Q: What is the target, and where does the binder sit on it?

A: The target is DivK, a bacterial response regulator involved in polar differentiation. The binder, an antibody Fv, sits on a mostly helical surface and an adjoining loop, where acidic and hydrophobic side chains lie close together. All structures and outcomes here are computed predictions, untested by experiment.

Q: The target sequence is: MIENKLVIAVVDDDSRLLESMEDLLESTGYMARCFSSPVSLLTRGLGGIDLVITDIGMPDINGFELREIVQEVRPDIPVFLITGRHEIADQERAQGITGFFRKPFDGQALLAAIGEALHKRRMEGGHEN

The starting design is: VH: QITLKESGPTLVKPTQTLTLTCTFSGFSFSTSRVKISWIRQPPGKALEWLASIWFFDIKLNNPSLKSRLTVTKDTSKNQVVLTMTNMDPVDTATYYCAREPLLWGQFFSMDIWGQGTLVTVSS VL: DIQMTQSPSSLSTSVGDRVTITCRASQDISNKLAWYQQKPGKAPKLLIYAASSLESGVASRFSGSGSGTDFTFTISSLQPEDVATYFCQQRHGGTKTFGQGTKLEIK

Predicted starting complex, target first:
Amino acid sequence: MIENKLVIAVVDDDSRLLESMEDLLESTGYMARCFSSPVSLLTRGLGGIDLVITDIGMPDINGFELREIVQEVRPDIPVFLITGRHEIADQERAQGITGFFRKPFDGQALLAAIGEALHKRRMEGGHEN
Amino acid sequence: QITLKESGPTLVKPTQTLTLTCTFSGFSFSTSRVKISWIRQPPGKALEWLASIWFFDIKLNNPSLKSRLTVTKDTSKNQVVLTMTNMDPVDTATYYCAREPLLWGQFFSMDIWGQGTLVTVSS
Amino acid sequence: DIQMTQSPSSLSTSVGDRVTITCRASQDISNKLAWYQQKPGKAPKLLIYAASSLESGVASRFSGSGSGTDFTFTISSLQPEDVATYFCQQRHGGTKTFGQGTKLEIK
């Protein structure tokens, strides 16, 4: 019997980060789906995904661009952005955006933000596929 | 120079299926990070968005017409194809394709439009 | 579904006059609104995107403002070549809805 867990997509080209994120998210009761690129997520499609966490600094489609695509296709799901230390210009573009995290990030703070975003989505009449 | 051009039949009978092709040049669908949209305009009336297809194979259809619309792409030919079933005289309109580029982390709205093709639906 | 209410439906004014056209969205669309000009027999031409950003090559007399639900398009000094129909268009959440249009004429 498969439990009906909330699904979190994680997009980052660092495979060790993806593994760590998978462990963290699944230990909390989420189902993690990890993608090494925005292209692999977009090819899989956004069906059944409840939240996206994406790195900003990716070569083909950056995290801001991925967020725009997700917002057009699945406006009901939150998108969190994560960034490395040397992306100051990206941080300036992210000012005022909820769900922005700098690497290395506090895992408990991330989990709290995920929980709040998913709870808020449900209270606003969240749409599930 | 960037151009889009609509092609297909200009006269269709009620109940028939309309197939329109948008052919574009001056950019590659696979490398330009764009969305191609179909829009129609009945004579003297407002524009109505029909469907969009992304440089990836992600598609969105107008919910009011979703069961009638299919959009596909042929990246090697720089073409996007709209199929609309069960045509009716109220579907008489000029049909446009347009592109919407993704630049600097955002979409810039429909910056380039085709010239449009009038499709008349009558017996 | 997001409704766009555009006003006025038509406007007749003089060369050099300031022209103001408004669009109201049925829900908050942030700044995800564009303005288009359409001349008879021609496809629409993008003038303003993201509510207030001027498209490249568009004359500076055109401007847009607003966010949320209320948006304004302005021609600071009407020129003869500006005779056209003007449309707003929202792009919130991937769907597209156009205003009914404003036919602008010179009297």

How are the residues identified?

A: Binder residues are marked heavy-chain or light-chain, and numbering runs sequentially along each chain, following no antibody scheme. Each variant is compared with the parent sequence, meaning the best design so far.

Q: Heavy-chain Q106, in CDR-H3, only grazes target E68. How does Q106E look for binding?

A: Poor; predicted binding deteriorates, and the variant has no reliable placement on the target. A likely reason is that the new negative charge is repelled by target E68. The glutamine stays.

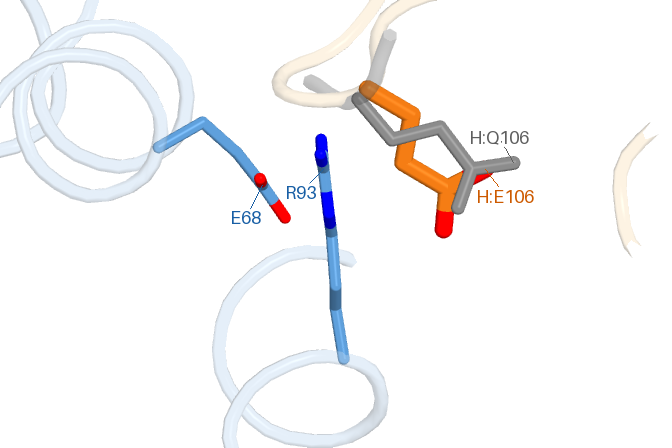
Heavy-chain Q106E is shown near target E68 and R93, with the old side chain gray, the new one orange and target residues blue. Each close-up shows one of several predicted models, with close polar atoms joined by dashes; the text counts only contacts that most of the models share.

Q: Light-chain G93, in CDR-L3, lightly brushes target Q71, E72 and P75. Up, down or flat: how does G93Y affect binding?

A: Flat, by prediction. The tyrosine rests against target P75, and salt bridges form from light-chain K32 to target E68 and from light-chain K96 to target E72. Heavy-chain F107, however, loses its packing against target E72. The added contacts bring no clear net benefit, so the substitution is not kept.

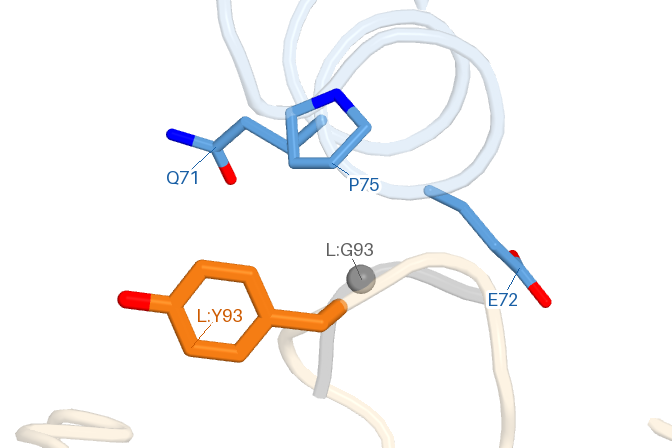
Light-chain G93Y is shown with target Q71, E72 and P75.

Q: Heavy-chain R33, in CDR-H1, hydrogen-bonds to the backbone of target D60 and forms a salt bridge with target E65. Light-chain R91, in CDR-L3, pairs with target E72. Claim: heavy-chain R33S + light-chain R91A and the parent sequence bind about equally. True or false?

A: False; the variant is predicted to bind far worse, and its position on the target becomes uncertain. Removing two positive partners for an acidic surface probably explains the loss, though neither substitution can be blamed separately. Both arginines stay.

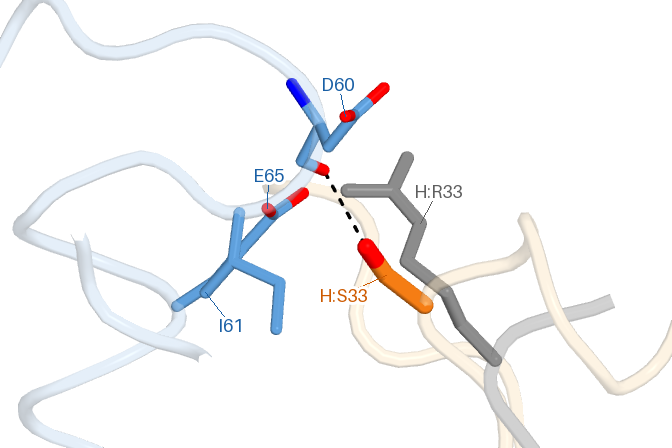
Heavy-chain R33S is shown with target D60, I61 and E65.

Q: Heavy-chain W54, in CDR-H2, lies against target I69, E72 and V73. Is W54Y harmful or helpful?

A: Helpful, apparently: modelled binding improves. Tyrosine keeps the packing against target I69 and V73 and adds a hydrogen bond to E72. It plausibly suits this boundary between hydrophobic and acidic residues by offering both a ring and a hydroxyl.

Other contacts shift too. Heavy-chain R33 trades its earlier bonds for a salt bridge with target D60, heavy-chain F56 exchanges target V39 for I69, and heavy-chain L60 comes against target E72. This variant becomes the parent sequence.

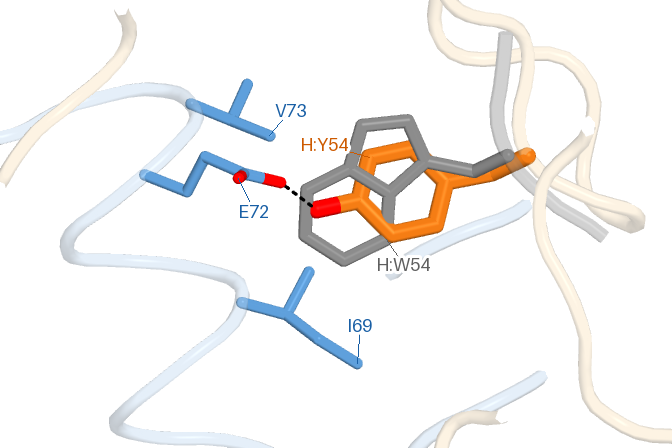
Heavy-chain W54Y is shown with target I69, E72 and V73.

Q: Light-chain G93 now makes only faint contact with target Q71 and E72. Does G93T send binding up, down or leave it flat?

A: Flat, in the prediction. Threonine hardly reaches target E72, while heavy-chain F107 gains packing against target I69. Since tyrosine is also neutral here, the position seems tolerant but contributes little. The glycine stays.

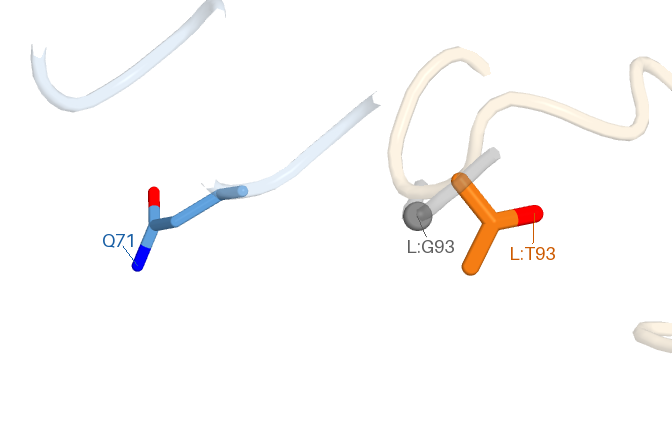
Light-chain G93T is shown beside target Q71.

Q: Its neighbour, light-chain G94, just skims target E72. Claim: G94E and the parent sequence bind about equally. True or false?

A: False; computed binding is worse. The glutamate still only skims target E72, although heavy-chain L102 gains contact with target E65. Charge repulsion could contribute, as could losing the backbone freedom of glycine. The substitution is dropped.

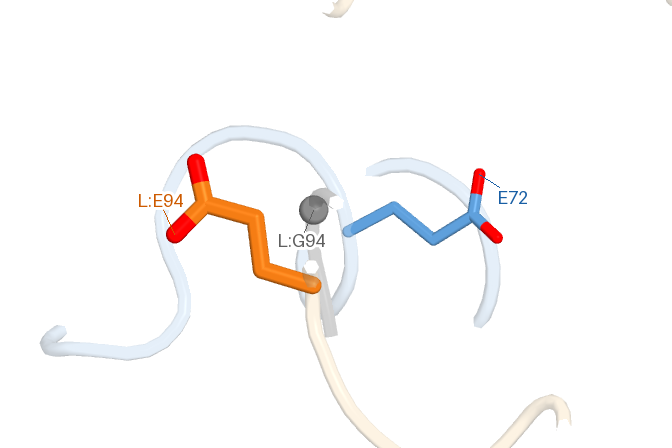
Light-chain G94E is shown beside target E72.

Q: Light-chain K32, in CDR-L1, forms a salt bridge with target E68 in the parent sequence. Is K32N harmful or helpful?

A: Harmful, according to the prediction. Asparagine makes no lasting contact with the target. Being shorter and neutral, it cannot replace the salt bridge, which suggests that the reach and charge of lysine matter here. The lysine is retained.

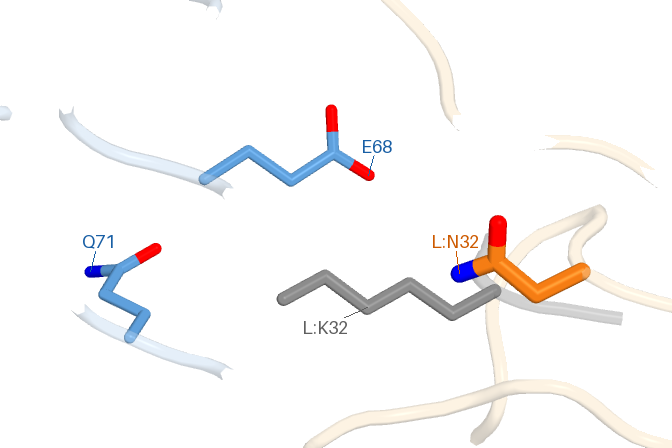
Light-chain K32N is shown with target E68 and Q71.

Q: Heavy-chain F55, in CDR-H2, sits against target V39 and I61. How does F55M look for binding?

A: Poor; binding is expected to weaken. Methionine holds no consistent target contact. Elsewhere, heavy-chain R33 reverts to its starting bonds, light-chain R91 pairs with target E72, and heavy-chain W104 loses a backbone hydrogen bond to target E65. A rigid ring probably covers this hydrophobic patch better than a flexible chain does, so phenylalanine stays.

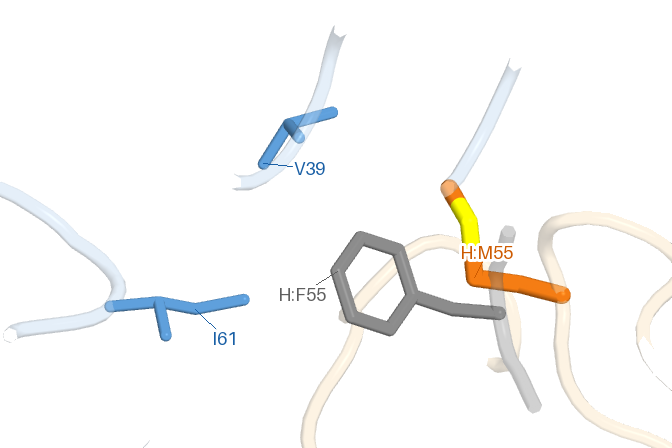
Heavy-chain F55M is shown with target V39 and I61.

Q: Heavy-chain Y54 contacts target I69 and V73 and hydrogen-bonds to E72. Heavy-chain I58, also in CDR-H2, rests on target L42 and V73. Up, down or flat: how does Y54R + I58E affect binding?

A: Down, and by a large predicted margin. No dependable binding arrangement emerges. Placing two charged groups against hydrophobic target residues is probably costly, because they must shed water to fit there. Their separate effects are unknown, and neither is kept.

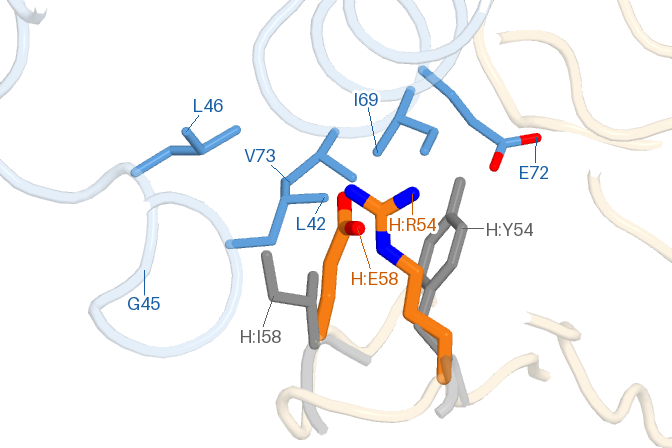
Heavy-chain Y54R + I58E is laid onto the parent sequence's pose, with target L42, I69, E72 and V73 among the residues drawn.

Q: Light-chain G94 still has just its marginal contact with target E72. Claim: G94L and the parent sequence bind about equally. True or false?

A: False; the variant is modelled to bind worse. Leucine scarcely touches target E72, and heavy-chain Y54 loses its packing against target V73. Both an acidic and a hydrophobic replacement do worse, so charge alone is an unlikely explanation. The loop may need the small size or flexibility of glycine, which stays.

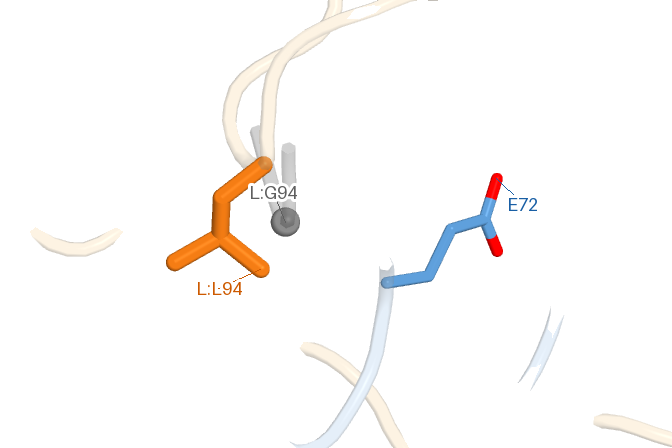
Light-chain G94L is shown beside target E72.

Q: Heavy-chain L102, in CDR-H3, is in only slight contact with target E65 and I69. Is L102V harmful or helpful?

A: Neither, apparently: predicted binding is about the same. Valine settles against target I69, and either aliphatic side chain seems adequate here. The parent sequence keeps leucine.

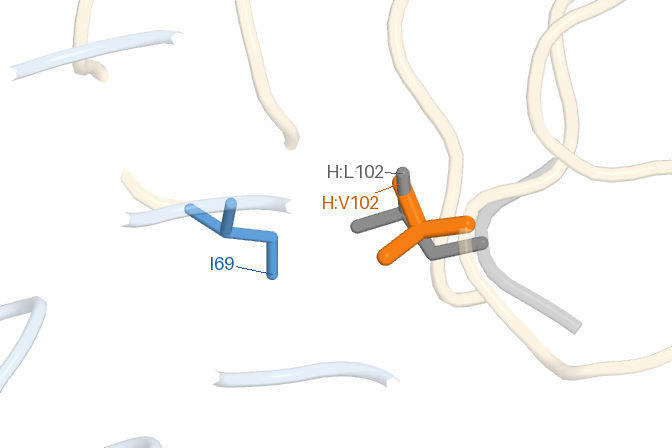
Heavy-chain L102V is shown beside target I69.

Q: Heavy-chain R33 lies against target D60 and forms a salt bridge with it, while heavy-chain L102 grazes target E65 and I69. How does R33N + L102K look for binding?

A: Very poor; computed binding deteriorates sharply, and the binder cannot be placed with confidence. Losing the salt bridge may hurt, as may putting a charge beside target I69. Both variants lacking heavy-chain R33 fare far worse, which hints at its importance, but each carries a second substitution. This pair is discarded.

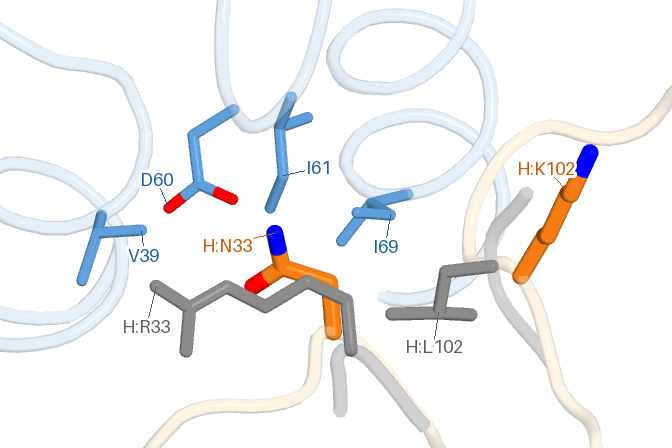
Heavy-chain R33N + L102K is laid onto the parent sequence's pose, with target V39, D60, I61 and I69.

Q: Heavy-chain E100, in CDR-H3, has no persistent target contact in the parent sequence. Up, down or flat: how does E100V affect binding?

A: Up, by prediction. Valine has no persistent target contact either, so direct contacts do not explain the gain. In the starting design this glutamate lies near target E72, and removing its charge may ease repulsion. E100V joins W54Y in the parent sequence.

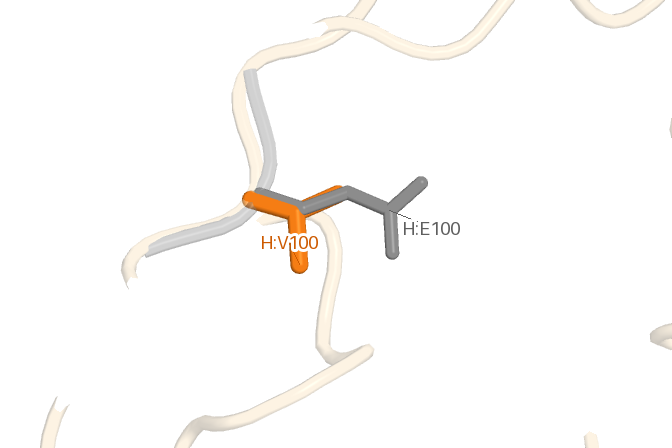
Heavy-chain E100V is shown with no target residue close enough to be drawn.

Q: Also in CDR-H3, heavy-chain L103 brushes target E65, and heavy-chain F107 leans on target E68. Claim: L103N + F107K and the parent sequence bind about equally. True or false?

A: False; the variant is predicted to bind better. Heavy-chain N103 hydrogen-bonds to both the side chain and backbone of target D60 and rests against I61, whereas heavy-chain K107 finds no stable partner. Heavy-chain L102 gains packing against target I69, and the backbone of heavy-chain G105 bonds to target E65. Heavy-chain Y54 and L60 lose their packing against target I69 and V73, respectively.

The new hydrogen bonds may help, and so may extra positive charge near an acidic surface, but the credit cannot be divided. Both substitutions are carried forward.

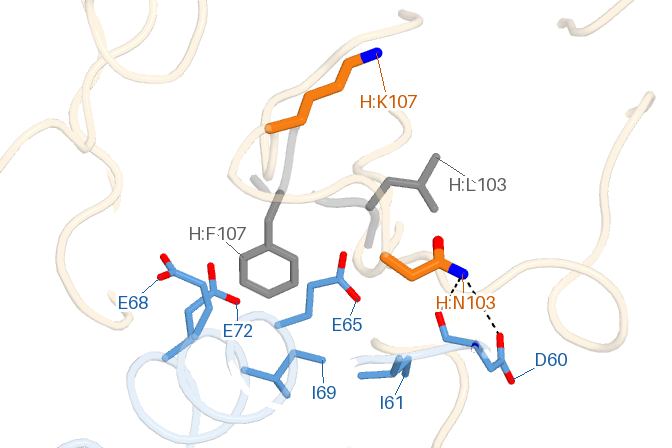
Heavy-chain L103N + F107K is shown with target D60, I61, E65, E68, I69 and E72.

Q: Which design is best overall?

A: The one carrying heavy-chain W54Y + E100V + L103N + F107K, with the light chain unchanged. It is predicted to bind far better than the start, with a confidently modelled interface.

Its sequence is: VH: QITLKESGPTLVKPTQTLTLTCTFSGFSFSTSRVKISWIRQPPGKALEWLASIYFFDIKLNNPSLKSRLTVTKDTSKNQVVLTMTNMDPVDTATYYCARVPLNWGQKFSMDIWGQGTLVTVSS VL: DIQMTQSPSSLSTSVGDRVTITCRASQDISNKLAWYQQKPGKAPKLLIYAASSLESGVASRFSGSGSGTDFTFTISSLQPEDVATYFCQQRHGGTKTFGQGTKLEIK

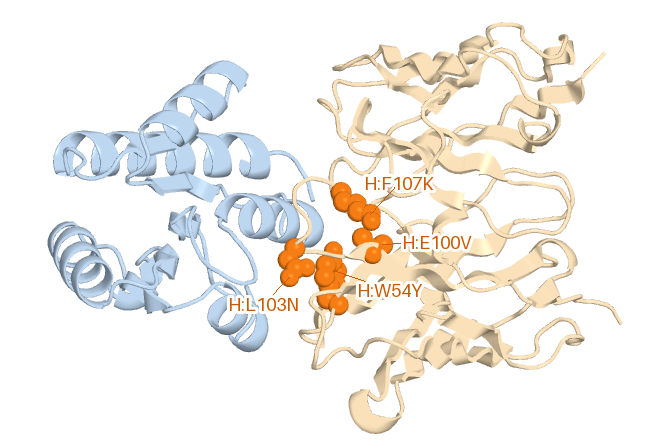
The whole final complex is shown with the target pale blue, the binder pale orange and side chains that differ from the start as orange spheres.

Q: What does this target want from a binder?

A: The predictions favor hydrophobic packing from CDR-H2: heavy-chain F55 on target V39 and I61, heavy-chain F56 on target L42 and I69, and heavy-chain I58 on target V73. At heavy-chain position 54 they prefer tyrosine, which both packs and hydrogen-bonds to target E72.

They also favor positive charges and hydrogen-bond donors facing the acidic residues. Heavy-chain R33 and N103 meet target D60, and the backbones of heavy-chain W104 and G105 meet target E65. Light-chain K32 and R91 pair with target E68, while heavy-chain K35 and light-chain K96 pair with target E72. Heavy-chain F108 adds packing across target E65, E68 and I69.

The predictions argue against glutamate at heavy-chain positions 100 and 106, stripping away salt-bridging side chains, charging the hydrophobic CDR-H2 contacts, swapping heavy-chain F55 for methionine, and replacing light-chain G94. An extra contact alone, as with light-chain G93Y, need not improve predicted binding.